The target is a bacterial cytochrome c domain-containing protein.

Target sequence: MKKTAIAVIALTLFAAAGTSLRAGEAAKSAAELEKEKAMKEPFANDLGPDKLDVSAYPKEAQEGYKALQAKCTVCHTASRPLNSQFVEADGKDAGARDANAAKMMKEDADYAKSKFVWQLEGGIWQRYVKRMMNKPGCTVTKDDGKKIWTFLAHDSRARKTGANKASWKAHREKLLADFKAKFPKRYEELYAEKH

Starting minibinder sequence: MTKEEIKERLAEILRELYEEYAEENGDSDGVFGAFFAEVYIMDTSDFDEEVREFFEEHKDELLDIVWDSDLQTLEEILEAFFEEI

The two are predicted to dock like this:
């Protein structure tokens, strides 16, 4: 009975010590952890421009761009979304995306070679903006998210498709070459063709 | 024009615009999503004045429906939109 009272006191001390240890770890916010990860694990996108001349875009798309610059850059550079080329096929669910990827692998020589999706990315951007909005520390409101989505979808069509596909492909190829030169081990991890 | 006539005319316009958009950009889930993201910012100078005013008044609600729902077709989106307004 007396030794049991000592064990109760020791349990209290362990709880207090555990609380102090967790407080030290809790000093890093989720946004800070995401930024540290982004700084240590670069992508070829990060080597691209962090600004875009949007003066010719519709007003609401310009508002989306401003929101992206102000709020999405807390966790990563603006270069990351502005120079993104998705390798994920679009689709309403995982099964549809897998089916579309299999079809593109067979039918699209650019996809089969590079794994880059050359289609418009409206649905992909919607999902990514919603995912970003759900991250701890994100300040993007629903209204901001819709405007960011509008900007990203418009910008994808303006720069990545139709008459601009070849120019965008060359831009992405240059980023990959520069990335290979600057981060050869990281390039091998992310982009090198696997046997 | 009655409100119902305006809605029917707007639906015709959006269907025609989507067909042109899909023909120009391909017919995929990504093109479907991109159309609605861009419908919010599209040039409406060619719309009949009453239809244009109605669309501009309600286009935020259209974008909300696309943003908030799992609806997968233009007709499902239009039906939900016109039921809301």
């Amino acid at each position: 009975m007396k030794k049991t009272a000592i064990a109760v006191i020791a349990l209290t001390l362990f709880a207090a010590a555990g609380t102090s240890l967790r407080a030290g770890e809790a000093a890093k916010s989720a946004a800070e952890l995401e930024k540290e990860k982004a700084m240590k694990e670069p992508f070829a996108n990060d080597l691209g421009p962090d600004k875009l001349d949007v003066s010719a875009y519709p007003k609401e798309a310009q508002e989306g761009y401003k929101a992206l610059q102000a709020k999405c850059t807390v966790c990563h550079t603006a270069s990351r979304p502005l120079n993104s080329q998705f390798v994920e096929a679009d689709g309403k669910d995982a099964g549809a995306r897998d089916a579309n990827a299999a079809k593109m692998m067979k039918e699209d020589a650019d996809y089969a070679k590079s794994k880059f999706v050359w289609q418009l990315e409206g649905g992909i951007w919607q999902r990514y903006v919603k995912r970003m909005m759900n991250k701890p520390g994100c300040t993007v409101t629903k209204d901001d998210g819709k405007k960011i989505w509008t900007f990203l979808a418009h910008d994808s069509r303006a720069r990545k498709t139709g008459a601009n596909k070849a120019s965008w492909k060359a831009h992405r190829e240059k980023l990959l070459a520069d990335f290979k030169a600057k981060f050869p081990k990281r390039y091998e991890e992310l982009y090198a063709e696997k046997h | 024009m009655t409100k119902e006539e305006i809605k029917e005319r707007l639906a015709e316009i959006l269907r025609e615009l989507y067909e042109e958009y899909a023909e120009e950009n391909g017919d995929s889930d990504g093109v479907f999503g991109a159309f609605f993201a861009e419908v919010y910012i599209m040039d409406t100078s060619d719309f009949d004045e009453e239809v244009r005013e109605f669309f501009e008044e309600h286009k935020d609600e259209l974008l909300d429906i696309v943003w908030d729902s799992d609806l997968q077709t233009l007709e499902e989106i239009l039906e939900a939109f016109f039921e809301e307004i």

All structures and binding changes described here are computed predictions, not measurements.

Problem: Binder Phe82, in helix 4, has no lasting contact with the target. Is F82L good or bad for predicted binding?

Solution: Neither. Leu82 also stays clear of the target, which probably explains why the smaller side chain matters so little. The starting design remains the parent sequence, on which the next step builds.

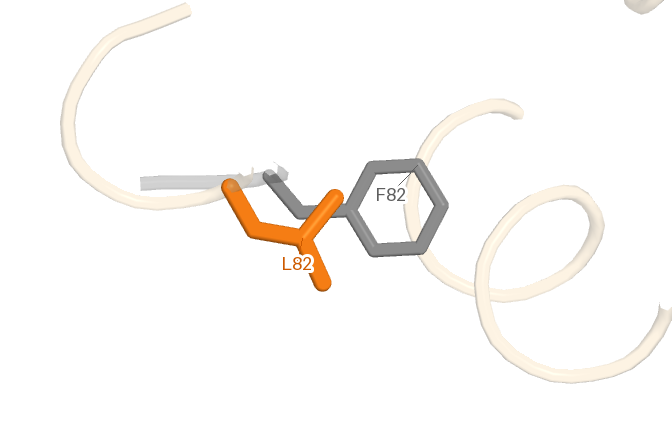
F82L, with the old side chain gray and the new one orange; target residues, blue in other close-ups, are too distant to appear. Throughout, dashed lines are the polar contacts of just the one model drawn; the text follows the consensus of the predictions, so the two can differ.

Problem: In helix 2, binder Val31 rests on target Leu120, and binder Ile41 on target Pro58, Glu60 and His154. Does V31F with I41V damage predicted binding?

Solution: It doesn't; modelled binding is stable. Phe31 still meets Leu120, while the shorter Val41 loses His154. A backbone hydrogen bond between binder Gly30 and target Gly122 disappears, and one from the backbone of binder Trp67 to target Gln126 appears. These changes may offset each other. Neither substitution is kept.

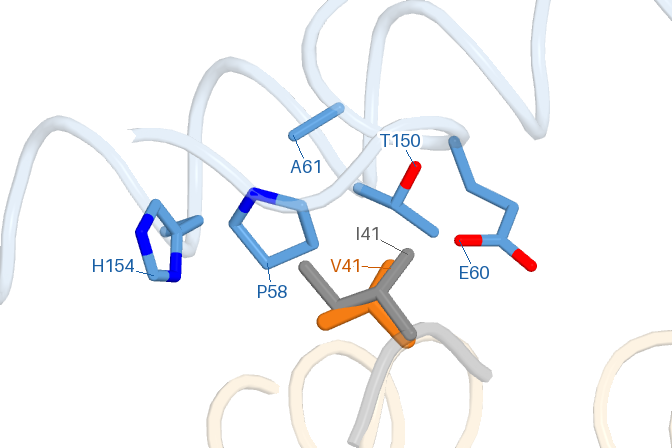
I41V beside target Pro58, Glu60, Ala61, Thr150 and His154.

Problem: Binder Tyr40, in helix 2, lies against target Glu60 and Thr150. Is the Y40F variant predicted to bind more tightly than the parent sequence?

Solution: No; predicted binding is weaker. Phe40 keeps Glu60 but loses Thr150, and the bond from binder Gly30 to target Gly122 goes too. Only a hydroxyl has been removed, so that group may help seat the ring among polar neighbours. Tyr40 stays.

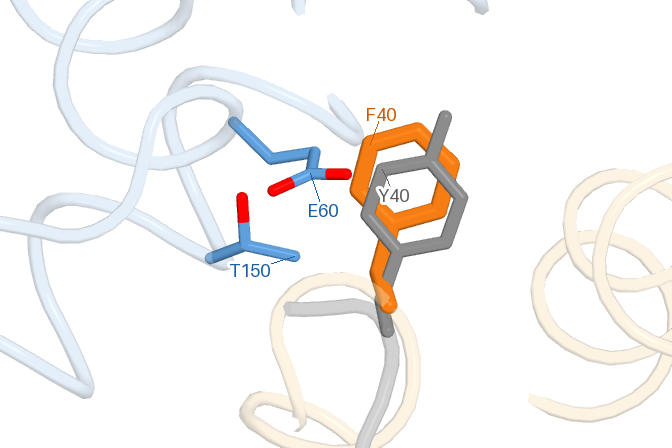
Y40F beside target Glu60 and Thr150.

Problem: Binder Ile41 touches target Pro58, Glu60 and His154, while binder Leu63, in helix 3, touches target Lys146 and Trp149. How does I41S with L63F stack up against the parent sequence?

Solution: Behind it in predicted binding, so both are dropped. Ser41 loses His154, and Phe63 keeps both partners. Val41 also loses His154 without an overall penalty, so that contact alone is a poor explanation. Serine's polarity or phenylalanine's bulk could be responsible.

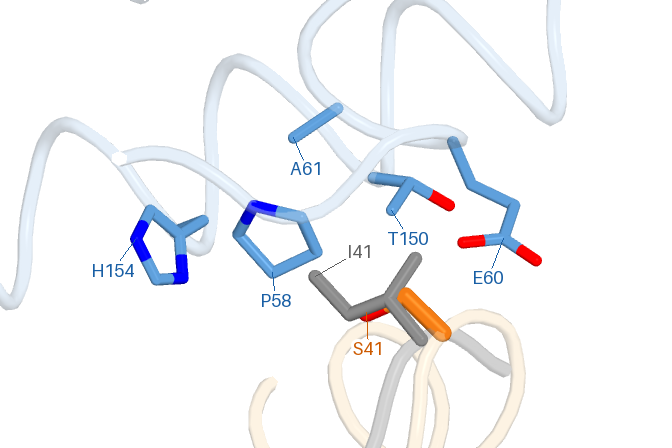
I41S beside target Pro58, Glu60, Ala61, Thr150 and His154.

Problem: Binder Glu38, in helix 2, forms a salt bridge with target Arg157, one turn from where binder Ile41 meets target Pro58, Glu60 and His154. Is E38K with I41F expected to bind less well than the parent sequence?

Solution: Yes, predicted binding is far weaker, and the binder cannot be placed reliably on the target. Lysine would bring a positive charge up to Arg157, and phenylalanine may crowd its site, though either explanation is an inference. Neither substitution is kept.

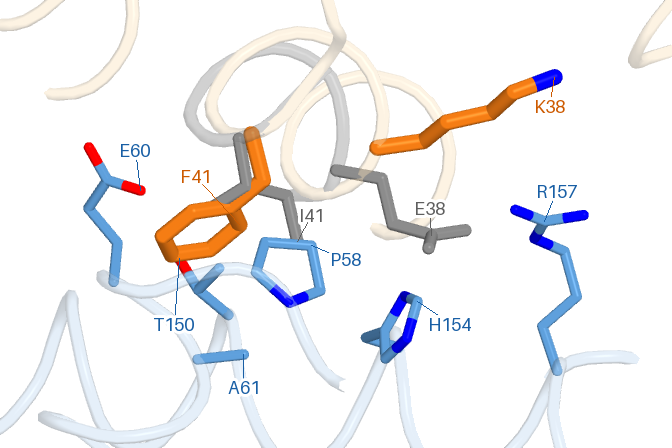
I41F and E38K overlaid on the parent's pose, near target Pro58, Glu60, His154 and Arg157.

Problem: Binder Val31 contacts target Leu120, and binder Glu38 pairs with target Arg157. Does V31F with E38Q outperform the parent sequence at predicted binding?

Solution: No, it underperforms by a wide margin, yields no trustworthy bound structure and is discarded. Glutamine has roughly glutamate's shape without its charge. Since V31F is tolerated alongside I41V, suspicion falls on removing the salt bridge, although this step does not isolate it.

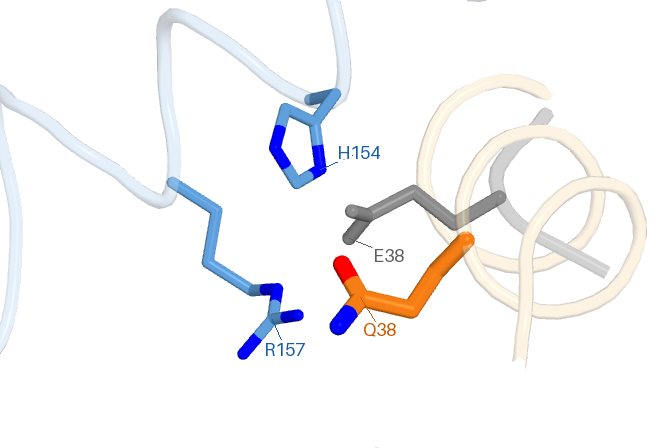
E38Q overlaid on the parent's pose, near target His154 and Arg157.

Problem: Binder Glu38 and Asp64, the latter in helix 3, form salt bridges with target Arg157 and Lys146, respectively. Is E38A with D64A good or bad for predicted binding?

Solution: Very bad, and the binder's placement becomes uncertain. Alanine can form neither bridge, so two helices probably lose a charged anchor at once. The share of each is unknown, and both acids stay.

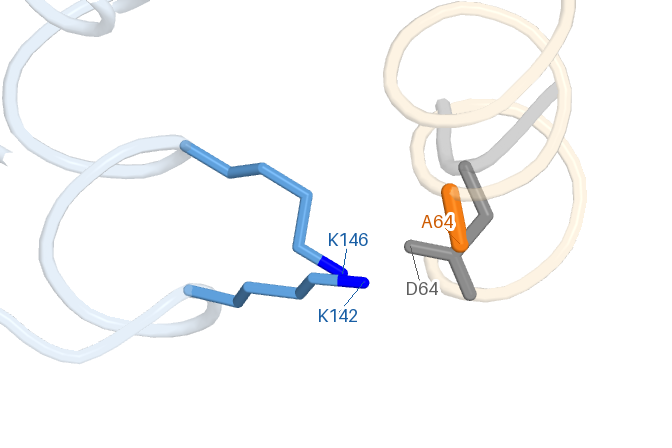
D64A beside target Lys142 and Lys146.

Problem: Binder Val66, in helix 3, leans on target Trp149 and hydrogen-bonds through its backbone to target Gln126; binder Glu38 bridges to target Arg157. Assess whether E38D with V66N damages predicted binding.

Solution: It does; predicted binding suffers greatly, and no dependable complex emerges. Aspartate keeps the charge but may be too short to reach Arg157, while asparagine would put a polar amide against an aromatic ring. Either could matter, and neither is kept.

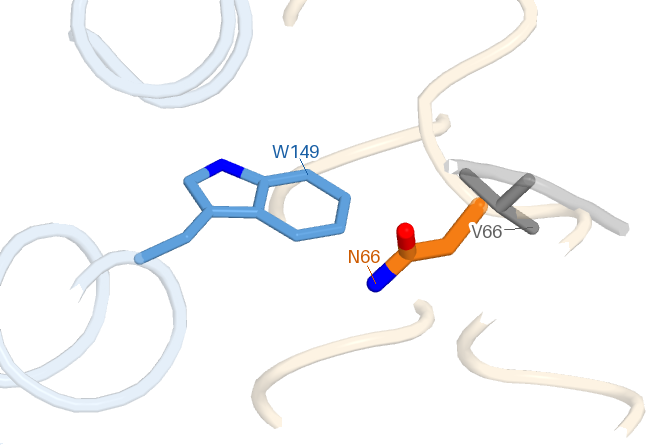
V66N overlaid on the parent's pose, near target Trp149.

Problem: Binder Asn25, in helix 1, touches target Leu120, while binder Leu74, in helix 4, has no persistent target contact. Is N25F with L74F predicted to bind more tightly than the parent sequence?

Solution: Yes, modelled binding is tighter. Phe25 lies against target Arg157 and Thr161, and the backbone of binder Trp67 gains a hydrogen bond to target Gln126. Phe74 remains off the interface. The broad ring at 25 plausibly covers more target surface, but Phe74 could contribute through the binder's own fold. Both enter the parent sequence.

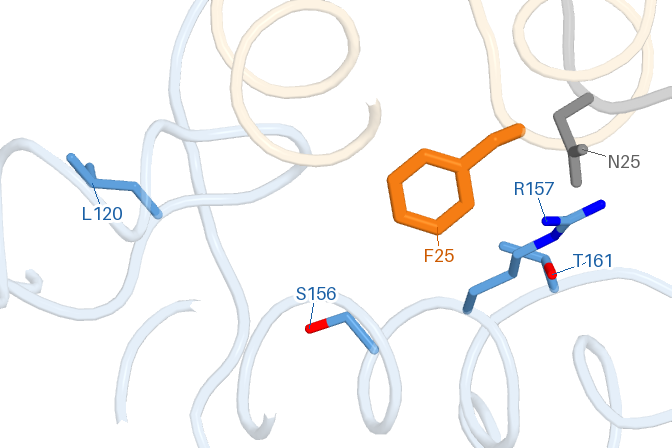
N25F beside target Leu120, Ser156, Arg157 and Thr161.

Problem: Binder Glu38 now touches target His154 while bridging to Arg157, and binder Ile41 still meets target Pro58, Glu60 and His154. How does E38Q with I41D stack up against the new parent sequence?

Solution: Far behind it in predicted binding, with no reliable placement. Gln38 gives up the charge that complements Arg157, and Asp41 would set an acid near Glu60. Lost attraction and new repulsion may both contribute. The pair is dropped.

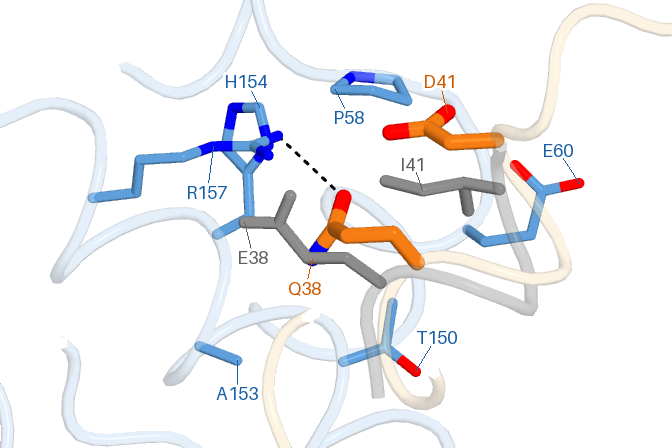
I41D and E38Q near target Pro58, Glu60, His154 and Arg157.

Problem: Binder Asp29, in helix 2, grazes target Gly91 and Lys92, and binder Asp68, in helix 3, forms a salt bridge with target Lys142. Would D29K with D68N be expected to bind less well than the parent sequence?

Solution: Yes, predicted binding is much weaker. Lys29 lies against the like-charged Lys92, and Asn68 holds Lys142 by a hydrogen bond only. Binder Phe25 loses target Thr161, while binder Tyr40 and Asp64 gain packing against target Thr150 and Lys146, respectively. Poorer charge matching probably outweighs those gains, and both aspartates stay.

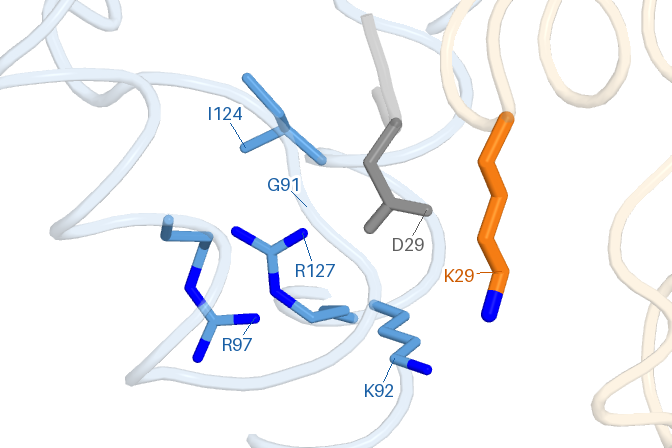
D29K near target Gly91, Lys92, Arg97, Ile124 and Arg127.

Problem: In helix 2, binder Ala34 just brushes target Ala153, and binder Ile41 sits against target Pro58, Glu60 and His154. Does A34S with I41R outperform the parent sequence at predicted binding?

Solution: No, it underperforms severely. Ser34 touches target Leu120 and hydrogen-bonds to the backbone of target Gly122. Arg41 retains only Pro58 and comes close to target Arg157, while binder Phe25 loses target Thr161. Repulsion between the arginines and lost packing are plausible causes, though Ser34 cannot be cleared. Neither substitution is kept.

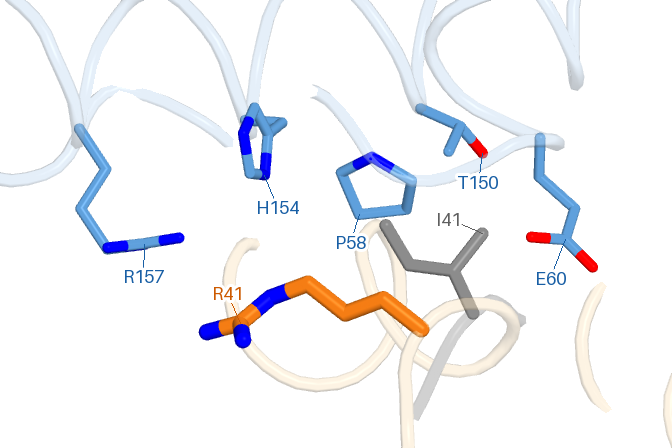
I41R near target Pro58, Glu60, Thr150, His154 and Arg157.

Problem: Binder Leu63 nestles against target Lys146 and Trp149. Is L63V good or bad for predicted binding?

Solution: Very bad. Val63 still touches Lys146 but no longer reaches Trp149. Both side chains are hydrophobic, so leucine's extra length probably matters; valine is also less suited to a helix. Leu63 stays.

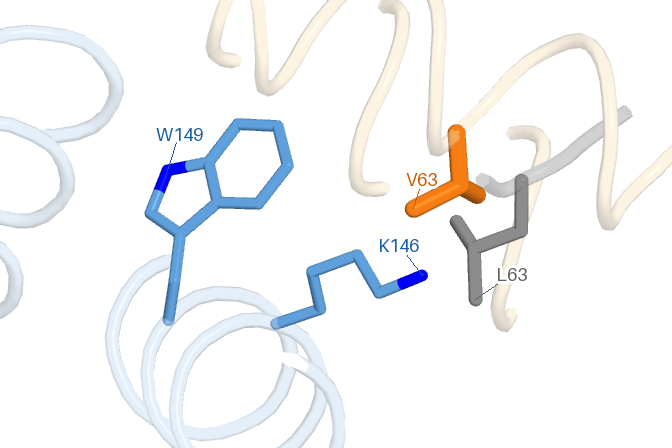
L63V beside target Lys146 and Trp149.

Problem: Binder Gly33, in helix 2, makes only glancing contact with target Trp149. Assess whether G33L damages predicted binding.

Solution: It doesn't; predicted binding improves. Leu33 settles against target Gly122 and Gly123, and binder Val31 regains target Leu120. Binder Phe25 loses target Thr161, and binder Trp67 loses its backbone bond to target Gln126. Leucine probably fills space left open by the target's glycines, and it may also steady the helix. G33L joins the parent sequence.

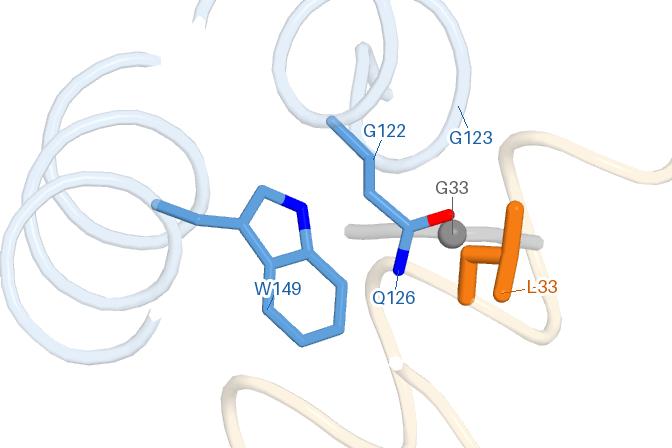
G33L beside target Gly122, Gly123, Gln126 and Trp149.

Problem: Binder Ala34 now rests on target Leu120. Is the A34G variant predicted to bind more tightly than the parent sequence?

Solution: No, computed binding is essentially unchanged. Gly34 loses Leu120 and only skims target Gly122, while binder Phe25 recovers target Thr161. The methyl group may contribute little, or the recovered contact may compensate. Ala34 stays.

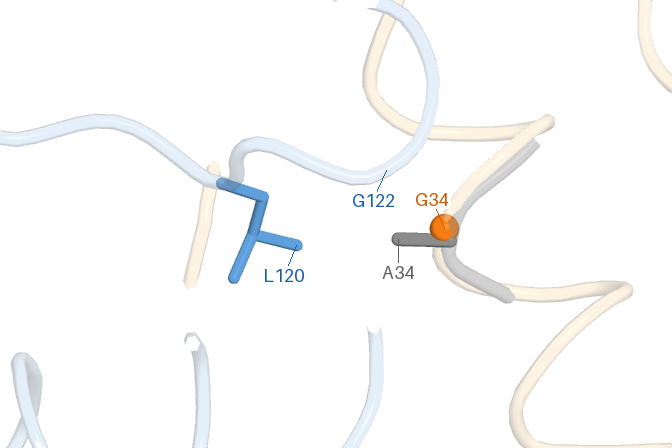
A34G beside target Leu120 and Gly122.

The best design overall carries N25F, G33L and L74F. It is predicted to bind far better than the start, with a confidently modelled interface.

Final sequence: MTKEEIKERLAEILRELYEEYAEEFGDSDGVFLAFFAEVYIMDTSDFDEEVREFFEEHKDELLDIVWDSDLQTFEEILEAFFEEI

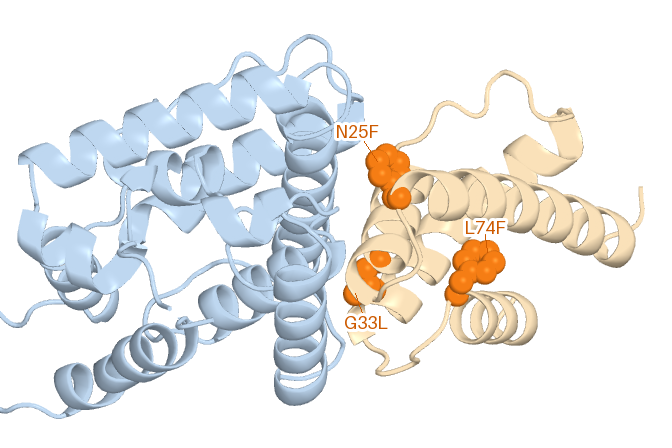
The final complex, with the target pale blue, the binder pale orange and the side chains from N25F, G33L and L74F as orange spheres.

The predictions favor a binder that meets this target's positive charges with acids: Glu38 for target Arg157, Asp64 for target Lys146, Asp68 for target Lys142, and Asp29 near target Lys92. Every variant lacking Glu38 fares far worse, even with aspartate there, although each also carries a second substitution.

They also favor side chains long enough to pack closely. Binder Leu63, Val66 and Trp67 gather around target Trp149, with the unvaried Trp67 reaching across to target Val129 and Met133. Leucine suits binder position 33 over the target's glycines, tyrosine is preferred to phenylalanine at 40, and a branched hydrophobic residue suits 41. Binder Phe25, introduced together with Phe74, covers target Leu120 and Arg157. Binder positions 31, 34 and 82 appear more forgiving.

The changes to avoid, by these predictions, are neutralizing or reversing the interface acids, shortening Leu63 and, probably, putting a polar or charged side chain at position 41.